The target is a histidine kinase from Aliarcobacter, possibly a single domain of it: MNKKVSTILGSFHENQYSQVILNLLTNAKDVLVLRNIDNPSIKIVLDTKKDRSIVYISDNGGGIEEDKKDLIFEPYFTTKQKGSGIGLYMSKMIIEKHFKGKIEVENTKVGATFIVYS

The starting binder is a nanobody, numbered sequentially along its chain: QVQLVESGGGLVQPGGSLRLSCAASGSTSSIHTMGWYRQAPGEQRESVASMLRSGITDYADSVKGRFTISRDNAKNTVALQMNSLKPEDTAVYYCHAVVLDGVDVLYYWGQGTQVTVSS

Predicted structure:
């Protein structure tokens, strides 16, 4: 009985992590569609260490204006017509509060790379 | 392209200290993460310490409290201060860099420098 409860709780943590990854992928896809990017691309790289993992989610969607990089993680920030503005904020809270990690973004020549430490 | 050159390895007694340094050249503005891996004979290469551009550090459990990673922004170098060295720290130490190049994540390695902890 205790074994089944522990497994369910482990599944909750995995689901929250997967929700973060899915949200970041959806944001990348939405940017690529909104901006009508030629040859759109999203690439995921996983770099696993003993105690932590790093996930890179990169797109060629043109990046994020430098003055907005910190704002995209604020509650209520959104540039989407139908977005609630809480997806990236919640992703940051899940990663930083629950997994004791960090979520960041870096611009590249062609787009943005989100870096998830967990 | 990024080139990495390590220095500072050598032979020390248990309890001693060494400082490893790694100089990066080439497209250094695109480096996101720098760090150190090590490989002992017969073992897989393992992460020792890393530092992201943001300053976040990560250490293997076996070196926490004994090793400190740092960067010198003016020289594009990363260093590993290794204190309280143990025979188990004997390995080839590799400088490592992660570069964000468009949608690609590229990994670069130095040649490696030997660290031997022995009486």
């Amino acid at each position: 009985m205790n074994k089944k409860v522990s497994t369910i709780l482990g599944s909750f943590h995995e689901n929250q992590y997967s929700q973060v990854i899915l949200n970041l992928l959806t944001n990348a896809k939405d940017v690529l569609v909104l901006r009508n990017i030629d040859n759109p691309s999203i690439k995921i790289v996983l770099d696993t260490k003993k105690d932590r993992s790093i996930v890179y989610i990169s797109d060629n969607g043109g990046g994020i204006e430098e003055d907005k990089k910190d704002l995209i993680f604020e509650p209520y920030f959104t540039t989407k017509q139908k977005g609630s503005g809480i997806g990236l904020y919640m992703s940051k809270m899940i990663i930083e509060k629950h997994f004791k990690g960090k979520i960041e973004v870096e611009n590249t020549k062609v787009g943005a790379t989100f870096i998830v430490y967990s | 392209q990024v080139q990495l050159v390590e220095s500072g390895g050598g032979l020390v007694q248990p309890g001693g200290s060494l400082r490893l340094s790694c100089a990066a050249s080439g497209s250094t503005s695109s480096i996101h993460t720098m760090g150190w891996y090590r490989q002992a004979p017969g073992e897989q290469r393992e992460s020792v310490a890393s530092m992201l551009r943001s300053g976040i550090t990560d250490y293997a459990d076996s070196v926490k409290g004994r090793f400190t990673i740092s960067r010198d922004n003016a020289k594009n170098t990363v260093a590993l201060q290794m204190n309280s060295l143990k025979p188990e720290d004997t390995a080839v130490y590799y400088c490592h860099a992660v570069v964000l190049d468009g949608v690609d994540v590229l990994y670069y390695w130095g040649q490696g420098t030997q660290v031997t902890v022995s009486s």

All structures here are computed, and every verdict on binding is a prediction rather than a measurement.

The first design, H32K/L100T, is a far poorer predicted binder than the starting nanobody, our template until something improves on it. In the template, H32 of CDR1 rests against target E106 and I115, and L100 of CDR3 against target Y56, E106 and T113. The mutant cannot be placed reliably, so its contacts are unknown and neither mutation can be singled out.

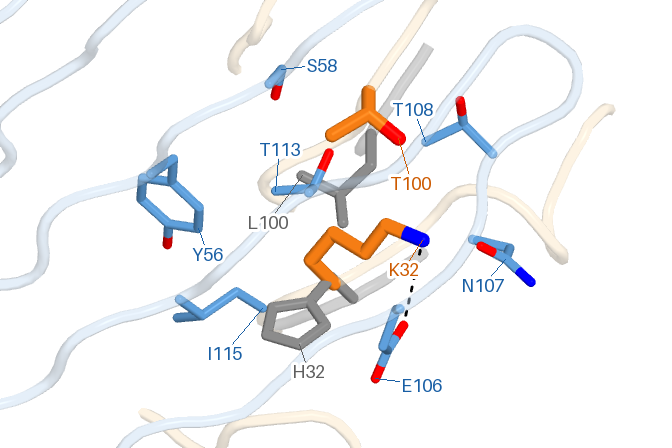
H32K/L100T near target Y56, E106, T113 and I115, with old side chains in gray, new ones in orange and target residues in blue. The close-ups each come from a single predicted structure, whose polar contacts are dashed; a bond that most other predictions lack is treated as absent in the text.

With L52N/S54D/L100E, predicted binding is greatly reduced. In CDR2, L52 touches target Y117 and S54 hydrogen bonds to target E104. No dependable model emerges, but acids at binder positions 54 and 100 would plausibly be repelled by target E104 and E106.

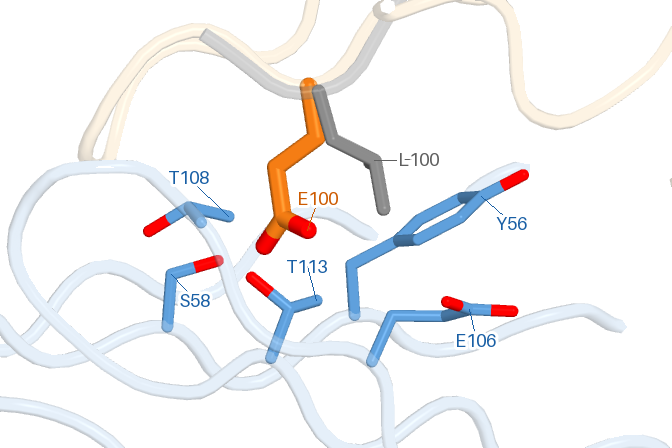
L100E laid onto the template's pose, near target Y56, E106 and T113.

R53F is computed to be strongly unfavorable. The CDR2 arginine forms a salt bridge with target E106, which phenylalanine cannot do. The mutant's position is uncertain, but this lone mutation suggests that an acidic partner is better served by a charged, flexible side chain than by a nonpolar ring.

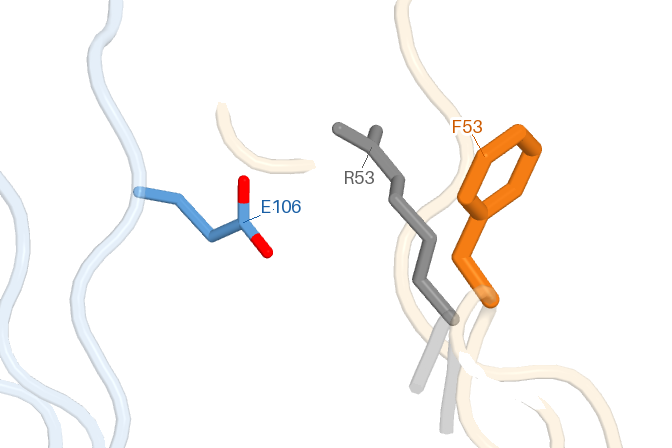
R53F beside target E106.

D58S/V103G/V105I is expected to reduce affinity sharply. Binder D58, in CDR2, pairs with target R52. In CDR3, V103 lies against target K43, S58, D59 and N60, and V105 against target V45 and Y56. Removing both a charge and a nonpolar side chain may explain why the complex no longer models convincingly.

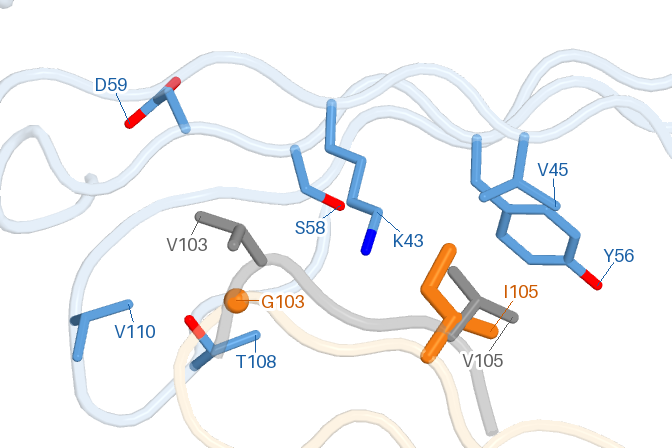
V103G/V105I laid onto the template's pose, near target K43, V45, Y56, S58 and D59.

T33V/V105L gives a poorer predicted binder. T33 in CDR1 only grazes target Y56, while V105 meets both that ring and target V45. Leucine is longer than valine and branches differently, so it may fit less well, but there is no trustworthy structure to separate the two mutations.

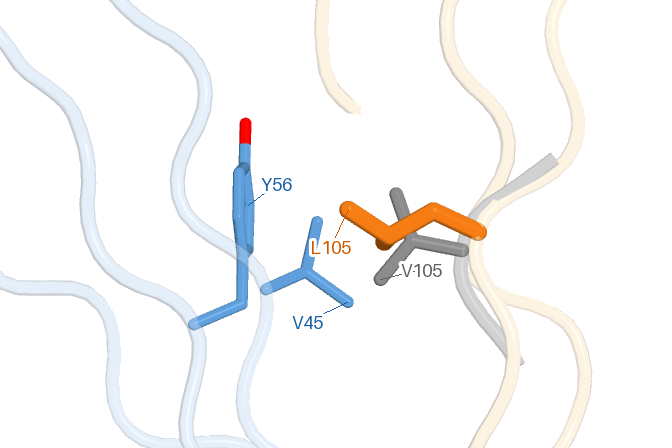
V105L beside target V45 and Y56.

Predicted binding falls steeply with D58W. Tryptophan gives up the salt bridge to target R52 and adds considerable bulk, and the binder has no well-defined placement. The lost charge pair is a likely contributor.

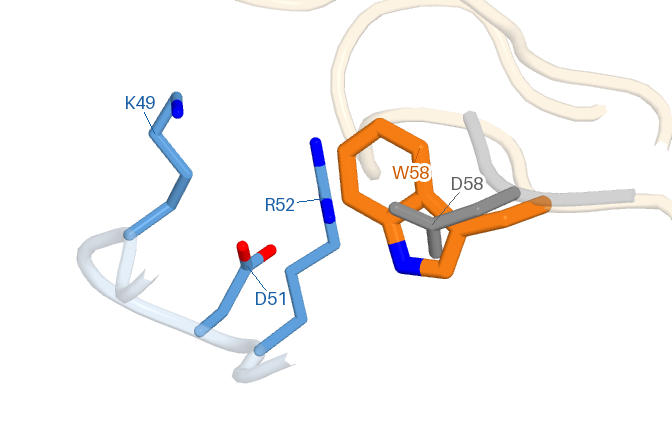
D58W among target K49, D51 and R52.

L100I is a much poorer predicted binder and also lacks a reliable model. Isoleucine matches leucine in size and hydrophobicity but branches closer to the backbone. We can infer that the surface formed by target Y56, E106 and T113 is sensitive to side-chain shape.

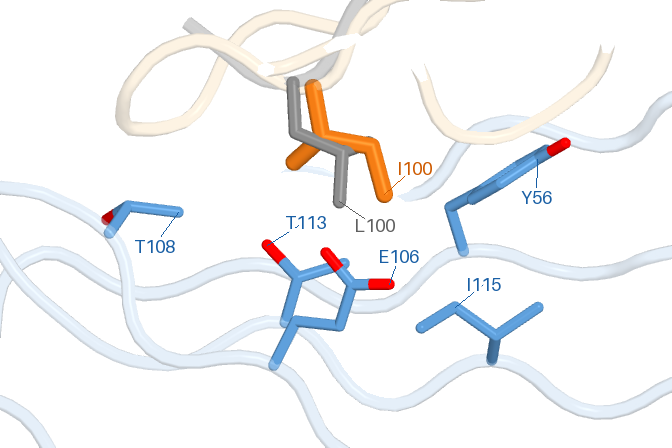
L100I near target Y56, E106 and T113.

S50H/V105M is computed to be highly unfavorable. S50 in CDR2 hydrogen bonds to target K49, and V105 covers target V45 and Y56. Both replacements are larger and might crowd their partners, although the model is too uncertain to show this.

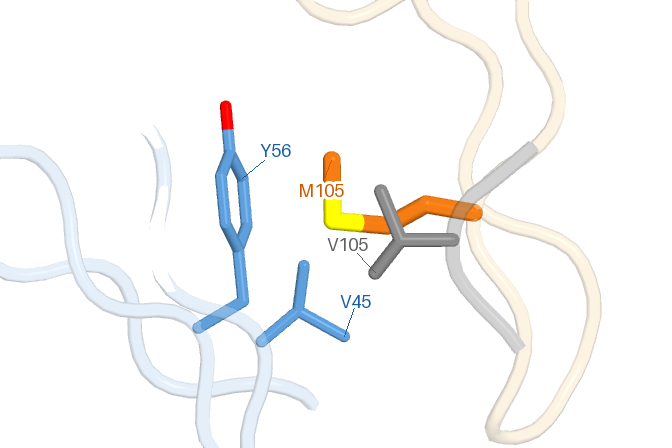
V105M beside target V45 and Y56.

For L52I/V103G/Y107N, the expected affinity is much lower. The mutations reshape the side chain against target Y117, remove the one near target K43, and shorten Y107, a CDR3 residue that touches and hydrogen bonds to target D47. With no credible complex, we cannot apportion the loss, and the starting nanobody remains the template.

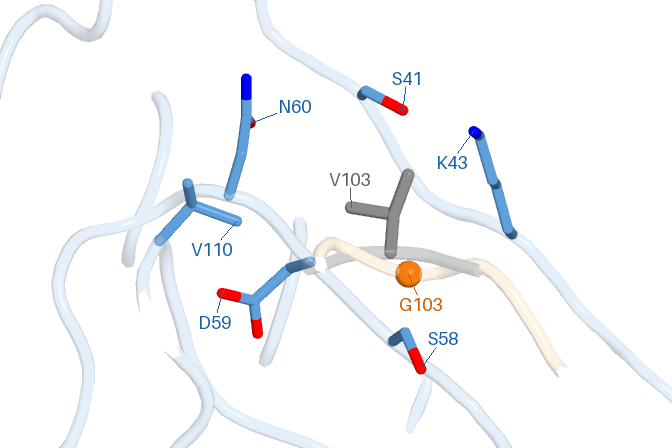
V103G near target K43, S58, D59 and N60.

S50D is expected to enhance affinity. The serine's hydrogen bond to target K49 becomes a salt bridge, and binder Y37 gains a hydrogen bond to the same lysine. Aspartate probably suits this spot because it supplies a complementary charge with little added bulk. This design becomes the template.

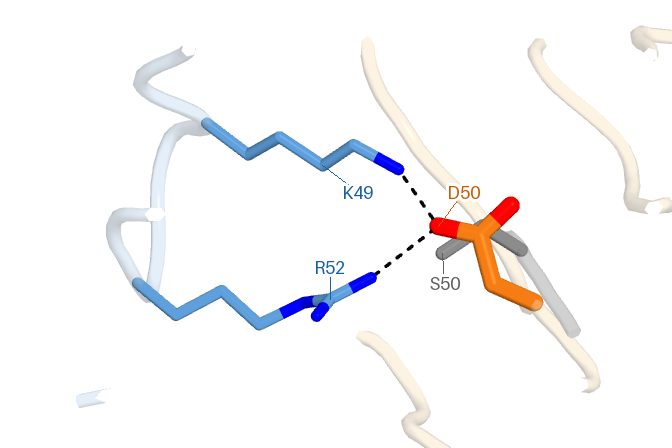
S50D near target K49 and R52.

On this template, I56V/V98L/V103T reduces predicted binding. Shortening binder I56 in CDR2 nearly removes its contact with target K102, while L98 in CDR3 touches target Y56 as valine did. T103 keeps target K43, S58 and D59 but loses N60. The backbone of binder G102 gains a hydrogen bond to target T108, and Y37 loses its bond. Thinner nonpolar contact may be the cost.

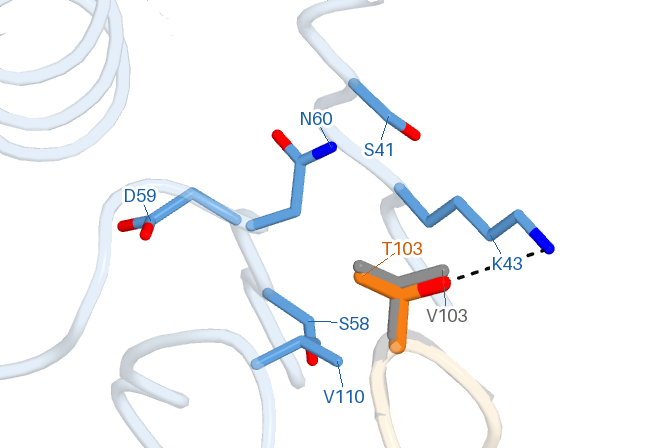
V103T near target K43, S58, D59 and N60.

H32N/I56E leaves predicted binding essentially unchanged. The template's H32 contacts target E106 and I115 and hydrogen bonds to target Y117, whereas asparagine only brushes them. Binder E56 stays against target K102 and adds a salt bridge to it. A gain and a loss may cancel, and neither mutation is kept.

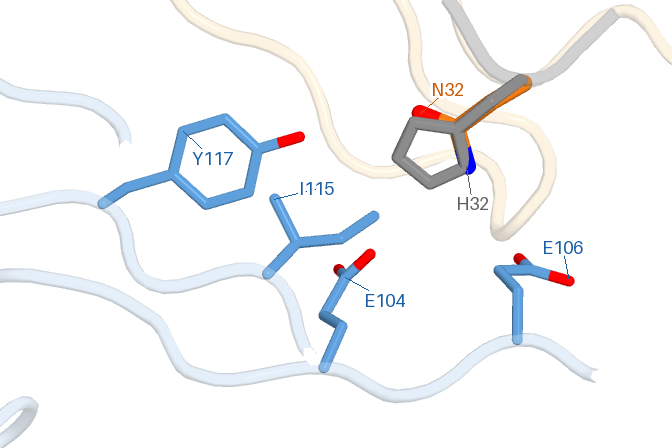
H32N near target E104, E106, I115 and Y117.

V103Y/V105L is a far poorer predicted binder. Both CDR3 valines grow, one beside target K43 and S58, the other beside target V45 and Y56. Crowding is a reasonable guess, since the binder cannot be positioned with any certainty.

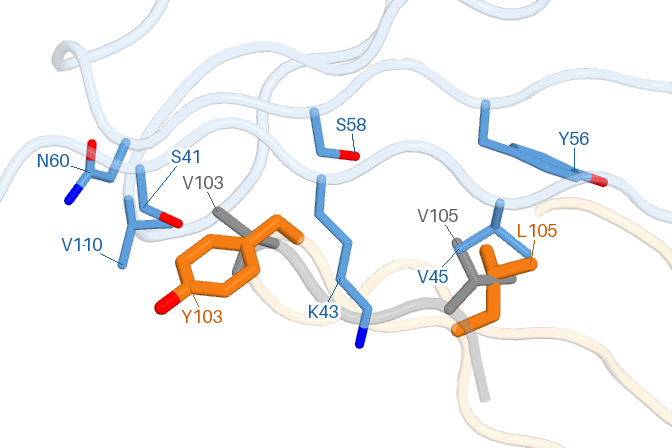
V103Y/V105L near target K43, V45, Y56 and S58.

D58W/V98I/L100T is computed to be unfavorable. This time tryptophan is accommodated, lying against target K49 and R52 and hydrogen bonding to target D51, but the salt bridge is gone. Binder I98 reaches target D47 as well as Y56, while T100 retains target Y56 and loses E106 and T113. Binder H32 gains contact with target Y56, and binder D50 comes close to the like charge of target D47. The new contacts apparently fail to repay the losses.

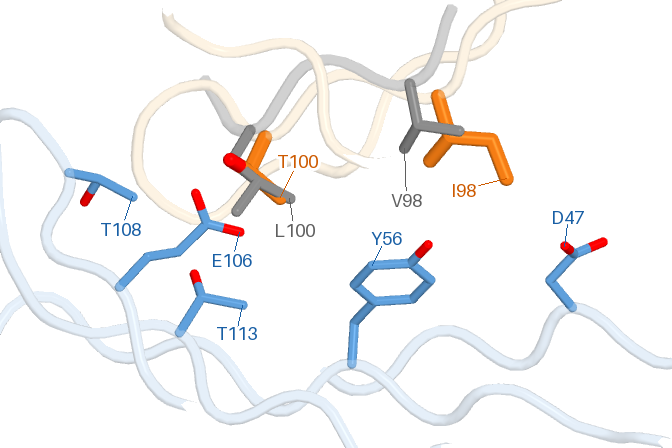
V98I/L100T near target D47, Y56, E106 and T113.

Predicted binding is also reduced by R53S/D58E/V105I. Binder S53 hardly reaches target E106, and binder E58 still touches target R52 but forms no salt bridge, so keeping a charge does not guarantee keeping its pairing. I105 has the same partners as valine. The lost salt bridges are the likeliest explanation.

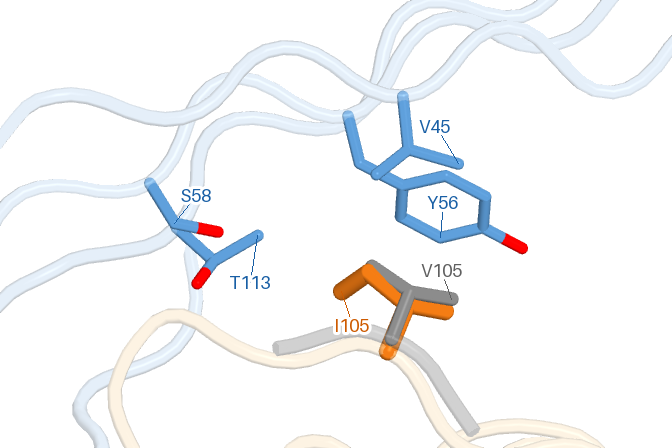
V105I near target V45, Y56, S58 and T113.

L100K/D104Y is expected to reduce affinity greatly. It puts a charge where leucine meets target Y56, E106 and T113, and removes the salt bridge between binder D104 in CDR3 and target K43. Either could account for the lack of a dependable structure. The template still carries only S50D.

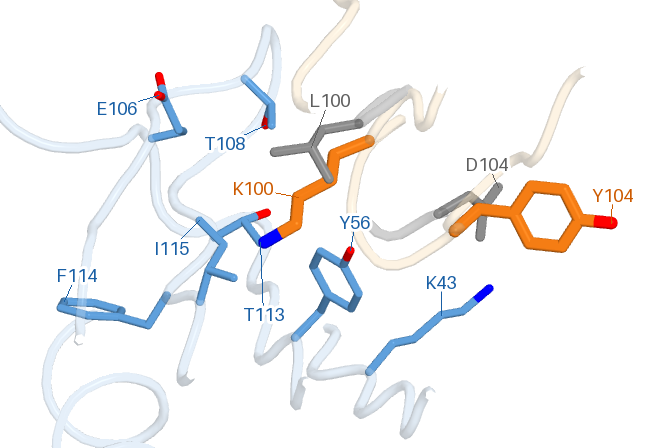
L100K/D104Y laid onto the template's pose, near target K43, Y56, E106 and T113.

V103I/Y107H is a better predicted binder. I103 lies against target K43, S58 and D59, though no longer N60. Binder H107 keeps the hydrogen bond to target D47 without the tyrosine's broader contact. Elsewhere, binder H32 gains a hydrogen bond to target E106 and Y37 loses its bond to target K49. These contacts do not clearly explain the gain or assign it to one mutation. Both join the template.

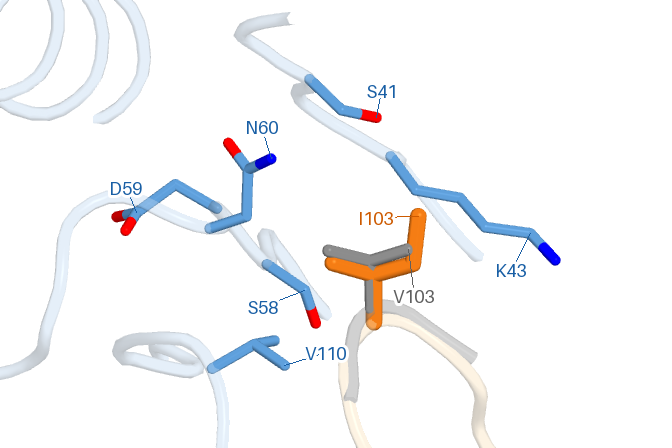
V103I near target K43, S58, D59 and N60.

With S30R/L52S/S54N, predicted binding is improved. Binder S52 trades leucine's contact with target Y117 for a hydrogen bond to target E104, and N54 bonds to both target E104 and E106, where serine reached only E104. Binder H32 switches its bond from E106 to E104. In CDR1, R30 replaces a serine with no steady contact and sits near the like charge of target K109. The neutral hydrogen-bond donors around the glutamates probably provide the benefit, although no mutation is isolated. All three are kept.

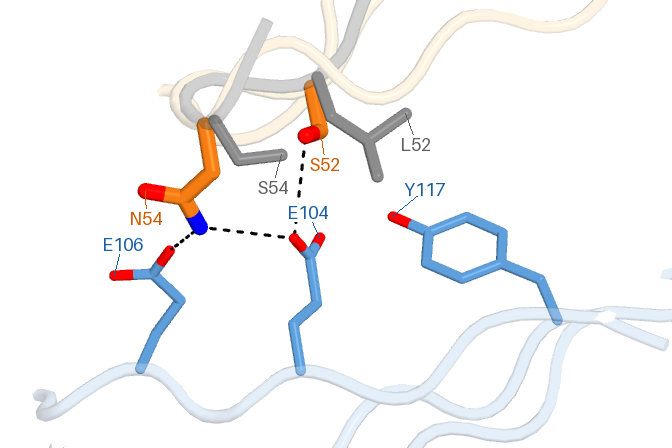
L52S/S54N near target E104, E106 and Y117.

The best design overall carries S30R/S50D/L52S/S54N/V103I/Y107H and is a far better predicted binder than the start, with a confidently modelled interface: QVQLVESGGGLVQPGGSLRLSCAASGSTSRIHTMGWYRQAPGEQRESVADMSRNGITDYADSVKGRFTISRDNAKNTVALQMNSLKPEDTAVYYCHAVVLDGIDVLHYWGQGTQVTVSS

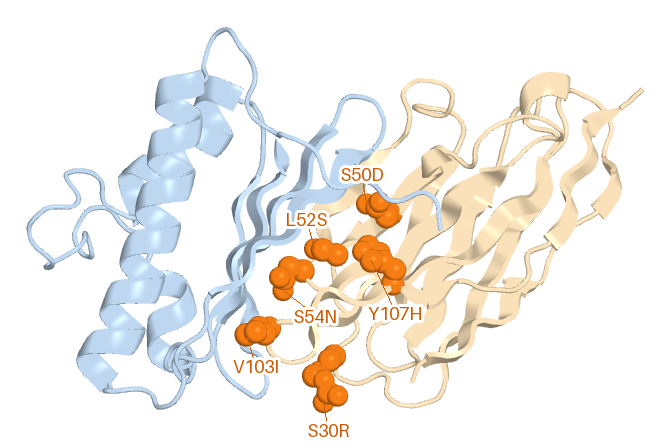
The whole final complex, with the target in pale blue, the binder in pale orange and side chains that differ from the start as orange spheres.

The predictions favor a binder that answers each patch of this target's strands with matching chemistry. Target K49 and R52 call for aspartates at binder positions 50 and 58, and S50D is the only gain traced to a single mutation. Binder D104 and D101 likewise pair with target K43 and K109. Around target E104 and E106, the favored set is hydrogen-bond donors: binder H32, S52 and N54. Arginine is preferred at binder position 53, even though its final contact with target E106 is no longer a salt bridge. Target D47 takes a hydrogen bond from binder H107.

The nonpolar part of the interface centers on target Y56 and V45, covered by binder V98, L100 and V105. Leucine at 100 appears especially hard to replace, and every design that enlarges V105 scores worse, though always with other mutations present. Binder position 103 suits valine or isoleucine. The predictions argue against aromatic replacements at binder positions 53 and 58, against glycine or tyrosine at 103, and against treating a swap as safe merely because the two side chains look alike.